# Antibody Fv variants against a DUF503 protein

A lysine on a target helix was the landmark of this site: in the starting model, both antibody chains met it, through a salt bridge, a hydrogen bond and aromatic packing. The target was a DUF503 domain-containing protein from Thermanaerovibrio, and the binder was an antibody Fv. All structures and binding outcomes here were predicted from models, not measured.

Target sequence: MTARGWIGYLKVDLLSSSFQTLKDRRSWIRSTLDQARGKFNVSVGDLSPDGAVTRVTLCFALAGSSSSDVEGRLGSLRSLVSRMAEDHGLEVLDFWEEVLCDDDI

Starting design: VH: EVQLEQSGAELMKPGASVKISCKATGYTLSKYFIEWIKQRPGHSLEWIGEIGPKYKYIYYNEKVKGKVTFTADASSNTAYMQLSSLTSEDSAVYYCARGTGLDEYWGQGTTLTVSS VL: DIELTQSPATLSVTPGDSVSLSCRASQSVSTNLHWYQQKSHESPRLLIKYASTLQSGIPSRFSGSGSGTDFTLSINSVETEDFGVYFCQQSRYYPSTFGGGTKLDIK

The predicted pose of the binder on its target:
């Protein structure tokens, strides 16, 4: 009854001026999702698998035992994704995030 | 059961290079980030940088760019940090660690002494 | 770089006392603040992650609080094994940074 679970969700929308091919795009996406899993133990999704070379949309989900854990992991995840984007000439257009307690669902 | 075992102490001359190893047991090194941390006597801990899964992501603190190189070998499950052009400022204990925010494991440290 | 300022630099106490150690960030790090203990000749040991989450295997007399710029590590009823140096670390922004440490000494 008193134990509460927490859920975090992050969606990111990115614009690229630097990818020359769909292969370059897929490689960057794969690398970014792999790094997120390796650092934060998150579930990941590519929301734009058939998208244009110039556009990428990714999502991430995680569970935790406190809002502090979930908020912190999402924040650091945003920083990693921003760094990966900057290193490859992508612009972050938007981040959307949500933190929920299990009694809000 | 997760352990990070670092190579032994090093005594080096200025201008030399050294390679410090960090061997992981109890897990697959290439699935997680390894971080490197420096601690000089009388100074706080200094984050050097990190190397990520499949070694496709490496970040160096700007303060150490050109000084350090991270590598890793999946077959031996070992990460490495090479320091070049050694000076007395490089004398410190160096730690490898696996990731903040999850279960965290630290190596025992490698003492580097650079003396003229 | 985010500067973390720990205070006091040294804190002398008698076993059984309760203490609080401060860490202040130069800008908000949200909840990405972690606390470590380091004893002489040992590597750091994680105590508290993400401001307030107690690491597995750490005694419950340790607790953490705060968010943003001001963080506190509390030790309720200090034991002799608790003496050593305590560091805070932020992991919100690159490069990750550590505070200068607080030495907890026996009075």
């Amino acid at each position: 009854m008193t134990a509460r679970g927490w859920i975090g969700y992050l969606k990111v929308d990115l614009l690229s001026s630097s990818f020359q091919t769909l292969k370059d795009r897929r490689s960057w996406i794969r690398s970014t999702l792999d790094q997120a899993r390796g650092k934060f133990n998150v579930s990941v999704g590519d929301l734009s698998p058939d998208g244009a070379v110039t556009r990428v949309t990714l999502c991430f989900a995680l569970a935790g035992s406190s809002s502090s854990d979930v908020e912190g992991r999402l924040g650091s995840l945003r920083s990693l994704v921003s760094r990966m984007a900057e290193d490859h000439g992508l612009e972050v257009l938007d981040f959307w995030e949500e933190v929920l307690c299990d009694d809000d669902i | 059961e997760v352990q990070l075992e670092q190579s032994g102490a090093e005594l080096m001359k200025p201008g030399a290079s050294v390679k410090i190893s960090c061997k992981a047991t109890g897990y697959t090194l290439s699935k997680y980030f390894i971080e490197w941390i420096k601690q000089r006597p009388g100074h706080s801990l200094e984050w050097i940088g990190e190397i990520g899964p499949k070694y496709k992501y490496i970040y160096y603190n700007e303060k150490v760019k050109g000084k350090v190189t991270f590598t890793a070998d999946a077959s031996s499950n070992t990460a490495y940090m090479q320091l070049s052009s050694l000076t007395s400022e490089d004398s410190a204990v160096y730690y490898c660690a696996r990731g903040t925010g999850l279960d965290e494991y630290w190596g025992q440290g490698t003492t580097l002494t650079v003396s003229s | 770089d985010i500067e973390l300022t720990q205070s006091p630099a040294t804190l002398s106490v008698t076993p059984g006392d309760s203490v609080s150690l401060s860490c202040r960030a130069s800008q908000s790090v949200s909840t990405n603040l972690h606390w470590y203990q380091q004893k002489s000749h040992e590597s750091p040991r994680l105590l508290i992650k993400y401001a307030s989450t107690l690491q597995s295997g750490i005694p419950s007399r340790f607790s953490g609080s705060g968010s943003g710029t001001d963080f506190t590590l509390s030790i309720n009823s200090v034991e002799t094994e608790d003496f050593g140096v305590y560091f805070c670390q932020q992991s919100r922004y690159y490069p990750s940074t550590f505070g200068g440490g607080t030495k907890l000494d026996i009075k």

HC and LC mark the binder's heavy and light chains, each numbered sequentially rather than by an antibody scheme. At the start, HC CDRs H1 and H2 covered target Asp34, Gln35, Gly38 and that lysine, Lys39, and reached Arg83. The LC loops lay along target Ser66 to Leu80. Each step was built on and compared with the current lead, the best design up to that point.

## Step 1: HC Lys31 to Asn

Mutating HC Lys31 to Asn in CDR-H1 was predicted to diminish binding sharply. The lysine had only grazed target Gly38, and the variant yielded no reliable model of the complex, so the contacts left the loss unexplained.

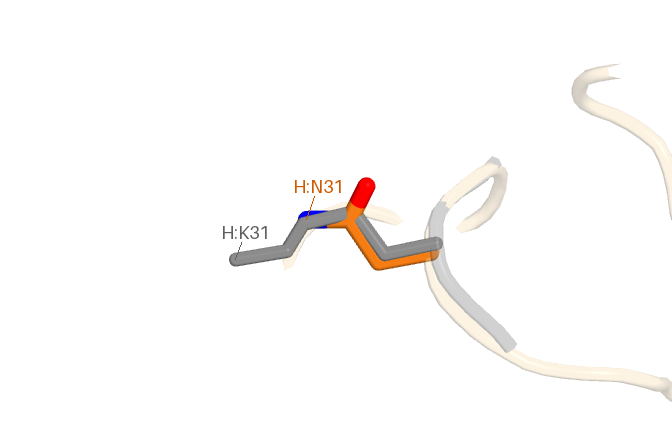
HC Lys31 to Asn is overlaid on the earlier pose, with the old side chain gray and the new one orange; target residues, blue in close-ups, are too distant to appear. In every panel, a dashed line is a polar contact in that particular model; some don't hold up in repeat predictions, and the text doesn't count them.

## Step 2: LC Tyr94 to Val

LC Tyr94 to Val, in CDR-L3, greatly diminished predicted binding. The tyrosine had hydrogen-bonded to target Lys39 and rested against Ser79 and Leu80. The variant could not be placed with confidence, but a short side chain without a hydroxyl probably could not span that patch.

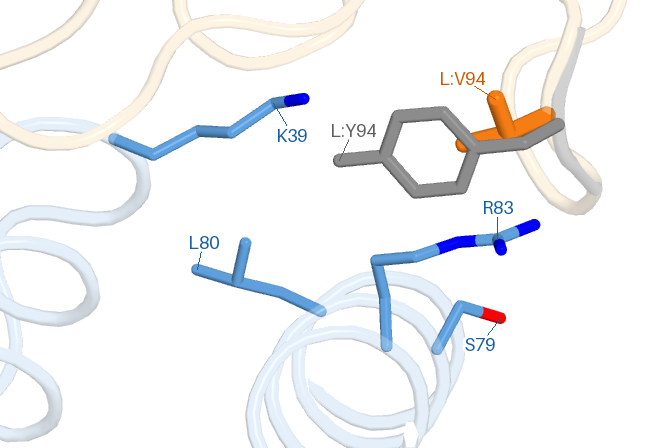
LC Tyr94 to Val is overlaid on the earlier pose beside target Lys39, Ser79, Leu80 and Arg83.

## Step 3: LC Arg92 to Leu

The CDR-L3 mutation LC Arg92 to Leu was predicted to boost binding, and the variant became the current lead. Leucine gave up a hydrogen bond to the backbone of target Gly75 but kept the packing there and the backbone hydrogen bond to Ser79. It also removed a positive charge near target Arg78, and relief of that repulsion was the likely benefit. Elsewhere, HC Phe33 gained contact with target Leu80, while HC Pro53 left target Gly38.

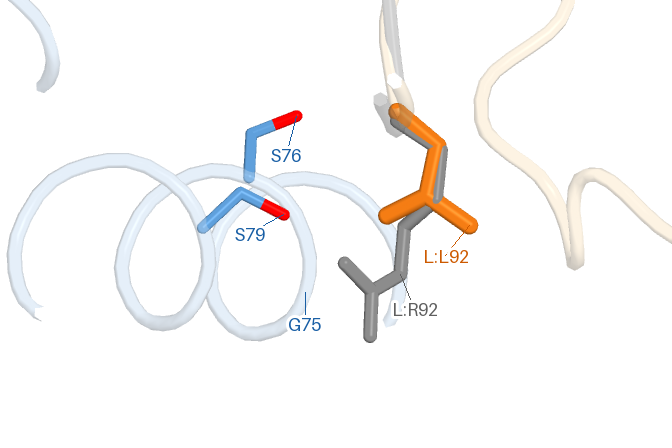
LC Arg92 to Leu is shown with target Gly75, Ser76 and Ser79.

## Step 4: HC Gly52 to Asn

Changing HC Gly52 to Asn in CDR-H2 diminished predicted binding. Where glycine had scarcely reached target Gln35, asparagine packed and hydrogen-bonded, and HC Tyr55 engaged target Asp34. However, HC Pro53 lost its packing and backbone hydrogen bond with Gln35, and HC Phe33 lost target Leu80. Those losses may have outweighed the gains.

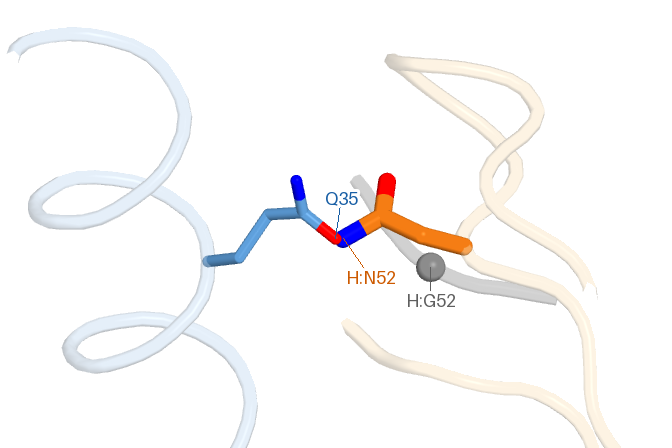
HC Gly52 to Asn is shown beside target Gln35.

## Step 5: LC Ser91 to Gln

LC Ser91 to Gln, in CDR-L3, was predicted to diminish binding substantially. The backbone hydrogen bond to target Ser76 survived, and only the packing of LC Asn32 against target Gly72 disappeared. The longer side chain may have crowded this region, although the contacts hardly accounted for so large a loss.

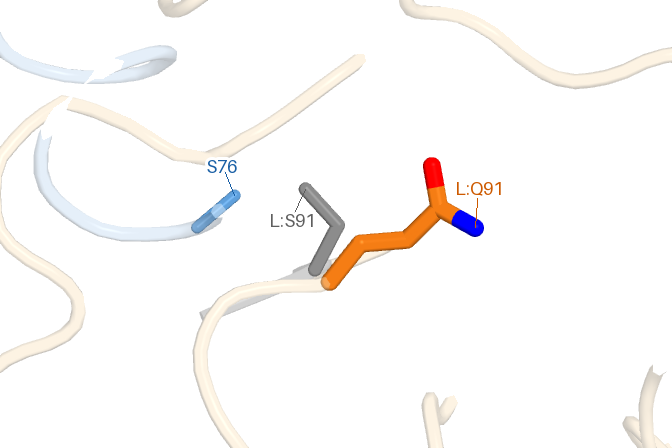
LC Ser91 to Gln is shown beside target Ser76.

## Step 6: LC Thr31 to His

With LC Thr31 to His in CDR-L1, predicted binding diminished. Histidine still lay against target Ser68 and added a hydrogen bond to Glu71, but threonine's bonds to the backbone of Ser68 and Gly72 were gone. A small hydroxyl group apparently suited this exposed helix backbone better.

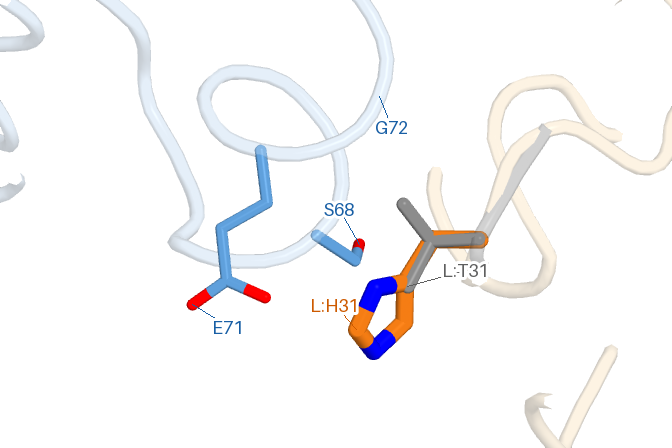
LC Thr31 to His is shown with target Ser68, Glu71 and Gly72.

## Step 7: HC Phe33 to Tyr and HC Leu102 to Phe

Together, HC Phe33 to Tyr in CDR-H1 and HC Leu102 to Phe in CDR-H3 were predicted to diminish binding greatly. The new tyrosine hydrogen-bonded to target Gln35 and lay against Gly38 and Lys39 but lost Leu80, while HC Phe102 lacked leucine's contact with target Asn41. HC Tyr57 shifted from target Leu80 toward Ser31 and Asp34, and HC Pro53 released target Gln35. Neither mutation could be blamed alone.

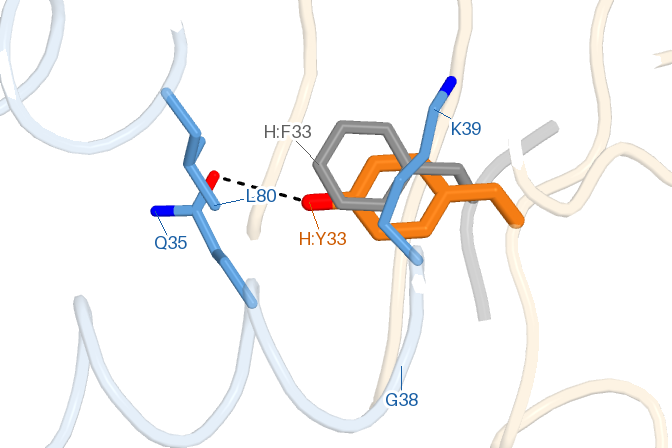
HC Phe33 to Tyr is shown with target Gln35, Gly38, Lys39 and Leu80.

## Step 8: HC Lys31 to Glu

HC Lys31 to Glu, a charge reversal, diminished predicted binding. Like lysine, glutamate merely brushed target Gly38. The cost seemed indirect: HC Phe33 lost target Leu80 and HC Pro53 lost target Gln35, although HC Tyr55 gained contact with target Asp34.

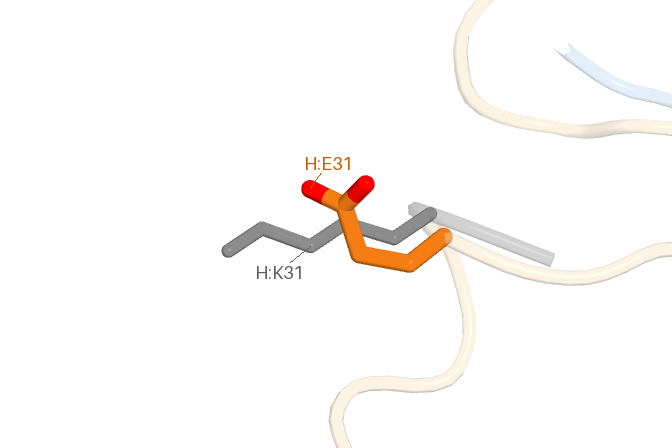
HC Lys31 to Glu is shown with the old binder overlaid on the new pose and no target residue near enough to draw.

## Step 9: HC Gly99 to Asp

Mutating HC Gly99 to Asp in CDR-H3 was predicted to diminish binding severely. Glycine had made no stable target contact, and no dependable pose emerged for the variant. A negative charge may have been poorly tolerated at the base of this loop, but the contacts offered no explanation.

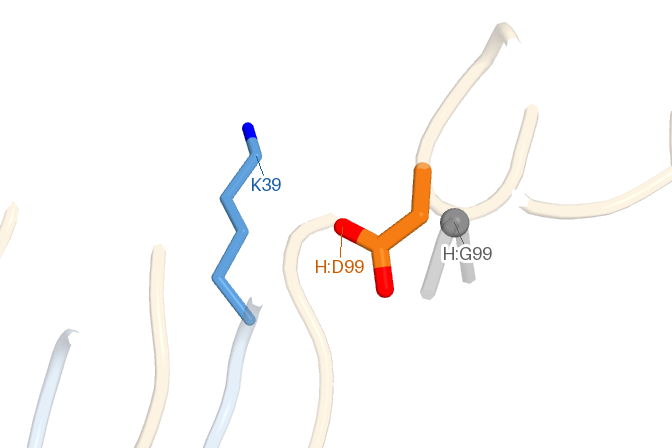
HC Gly99 to Asp is shown with target Lys39.

## Step 10: LC Thr53 to Leu and LC Leu92 to Ser

Pairing LC Thr53 to Leu in CDR-L2 with LC Leu92 to Ser in CDR-L3 sharply diminished predicted binding and left the pose uncertain. Leucine could not supply threonine's hydrogen bond to target Ser66, and serine offered less surface to cover target Gly75. Either change, or both, could have been responsible.

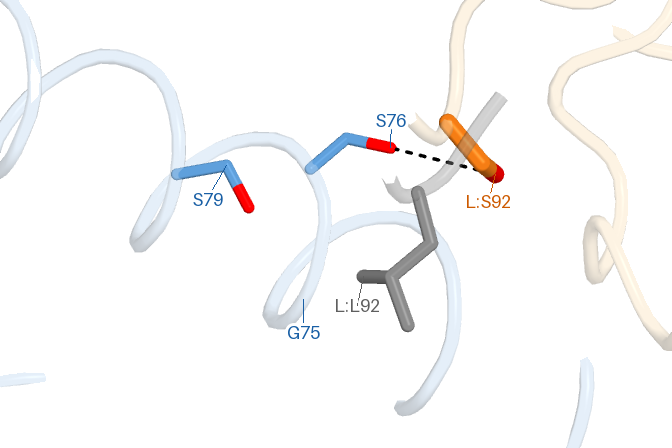
LC Leu92 to Ser is shown with target Gly75, Ser76 and Ser79.

## Step 11: LC Thr53 to Ser

LC Thr53 to Ser left predicted binding essentially unchanged, and the current lead stood. Serine preserved the hydrogen bond to target Ser66, suggesting that threonine's methyl group mattered little. HC Pro53 picked up contact with target Asp34 to no evident benefit.

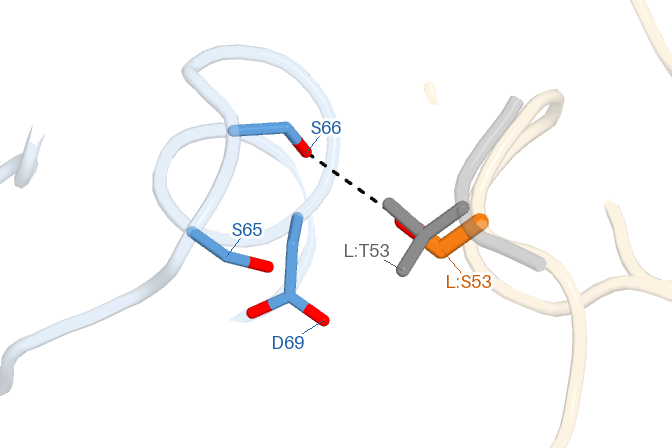
LC Thr53 to Ser is shown with target Ser65, Ser66 and Asp69.

## Step 12: HC Gly52 to Asn and HC Glu104 to Asp

HC Gly52 to Asn, combined with HC Glu104 to Asp in CDR-H3, was predicted to boost binding, and both mutations entered the current lead. Asparagine leaned on target Gln35, while HC Tyr55 settled against target Ser31 and Asp34, hydrogen-bonding to the latter. HC Pro53 again lost target Gln35, and HC Phe33 lost target Leu80.

Asparagine alone had fared worse on the same lead in step 4, so HC Asp104 made the difference in this pairing. Neither acid at that position steadily touched the target, which suggested an indirect effect, perhaps on loop shape. The aspartate was never tested alone.

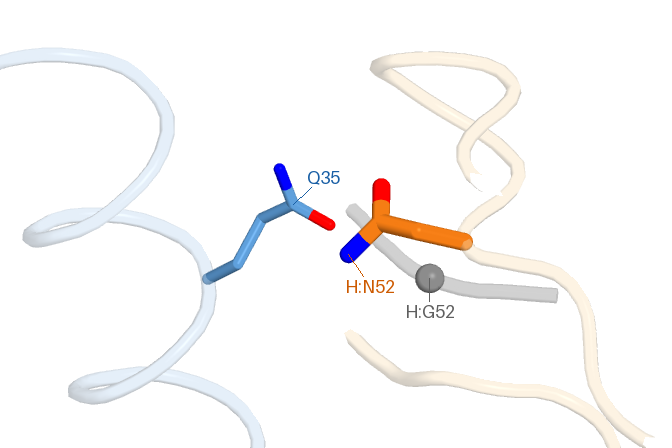
HC Gly52 to Asn is shown next to target Gln35.

## Step 13: HC Tyr55 to Asn

The CDR-H2 mutation HC Tyr55 to Asn greatly diminished predicted binding. The tyrosine had covered target Ser31, Asp34 and Gln35 and hydrogen-bonded to Asp34, whereas asparagine only bonded to Gln35. HC Lys54 also came near the like charge of target Arg37, and LC Tyr94 lost target Ser79. New packing by HC Phe33 and HC Lys54 apparently could not make up for the missing ring.

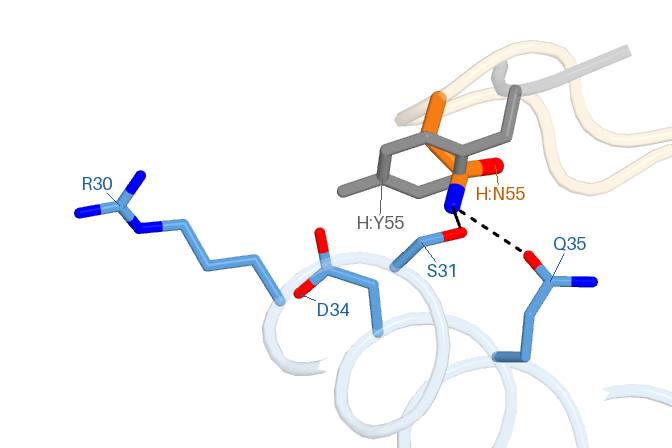
HC Tyr55 to Asn is shown with target Arg30, Ser31, Asp34 and Gln35.

## Step 14: HC Gly99 to Met

Changing HC Gly99 to Met was predicted to boost binding, and this variant became the current lead. Methionine made no persistent target contact and altered none elsewhere, so the interface did not explain the gain. An uncharged, hydrophobic side chain may have supported CDR-H3 from within in a way that aspartate could not.

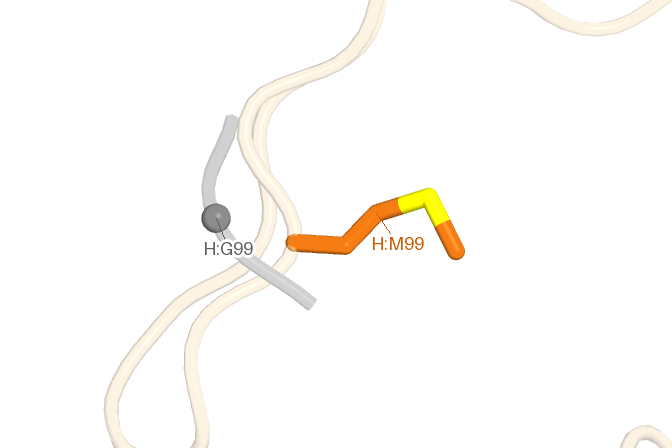
HC Gly99 to Met is shown with no target residue close enough to draw.

## Step 15: HC Tyr55 to His

With HC Tyr55 to His, predicted binding diminished steeply, and the complex could not be modelled reliably. Although aromatic, histidine was probably too short to reproduce tyrosine's packing across target Ser31, Asp34 and Gln35 together with its hydrogen bond to Asp34.

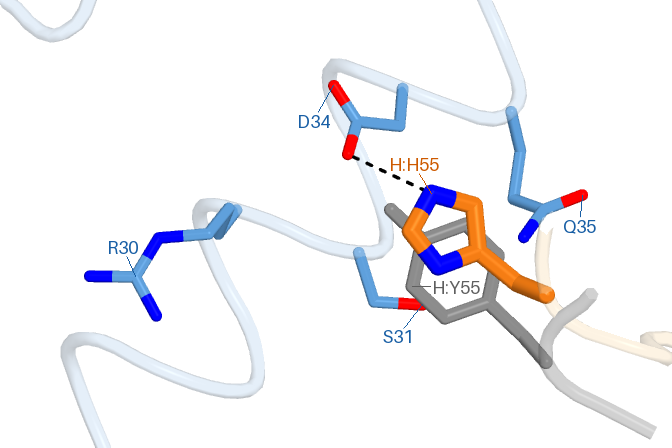
HC Tyr55 to His is shown with target Arg30, Ser31, Asp34 and Gln35.

## Step 16: HC Asn52 to Leu and LC Tyr94 to Arg

HC Asn52 to Leu and LC Tyr94 to Arg were jointly predicted to diminish binding greatly, and no trustworthy pose resulted. The asparagine had contacted target Gln35, and the tyrosine had lain against target Ser79 and Arg83. A new arginine might have repelled Arg83, but the effects of the two mutations could not be separated.

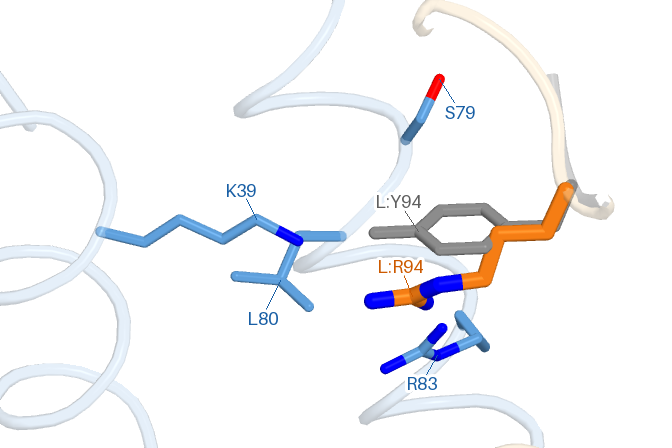
LC Tyr94 to Arg is overlaid on the earlier pose beside target Lys39, Ser79, Leu80 and Arg83.

## The final design

The best design came from step 14 and carried LC Arg92 to Leu, HC Gly52 to Asn, HC Glu104 to Asp and HC Gly99 to Met. Together they were predicted to boost binding far above the start, with a confidently modelled interface.

Final design: VH: EVQLEQSGAELMKPGASVKISCKATGYTLSKYFIEWIKQRPGHSLEWIGEINPKYKYIYYNEKVKGKVTFTADASSNTAYMQLSSLTSEDSAVYYCARMTGLDDYWGQGTTLTVSS VL: DIELTQSPATLSVTPGDSVSLSCRASQSVSTNLHWYQQKSHESPRLLIKYASTLQSGIPSRFSGSGSGTDFTLSINSVETEDFGVYFCQQSLYYPSTFGGGTKLDIK

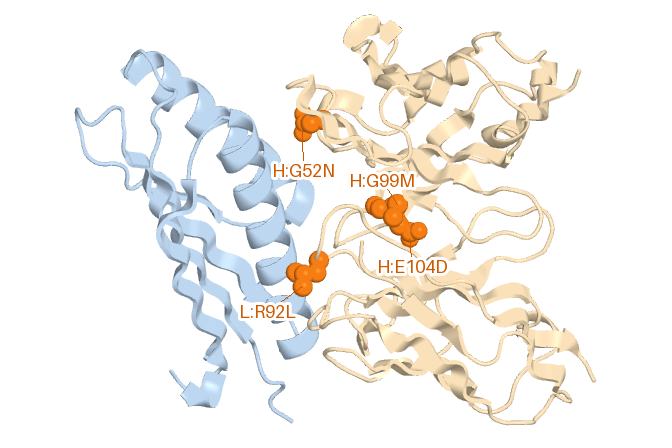
The whole final complex is shown with the target pale blue, the binder pale orange and the side chains that differ from the start as orange spheres.

## What the predictions favored

Along the target helix from Ser31 to Lys39, the predictions favored aromatic rings flanked by complementary charges. HC Tyr55 covered target Ser31, Asp34 and Gln35, and HC Phe33 met target Gln35 and Lys39. HC Lys54 paired with target Asp34, and HC Glu50 with target Lys39 and Arg83. HC Tyr57, HC Tyr59 and LC Tyr94 also gathered around that arginine.

Along target Ser68 to Ser79, they favored small polar side chains at LC Thr31, Asn32 and Ser91, beside the ring of LC Tyr50, with uncharged LC Leu92 over target Gly75. Away from direct contact, they favored HC Met99, and HC Asp104 as a partner to the interface residue HC Asn52.

The models argued against shrinking HC Tyr55 or LC Tyr94, enlarging LC Thr31 or Ser91, exchanging HC Lys31 for Asn or Glu, putting Asp at HC position 99, and placing a positive charge near target Arg78.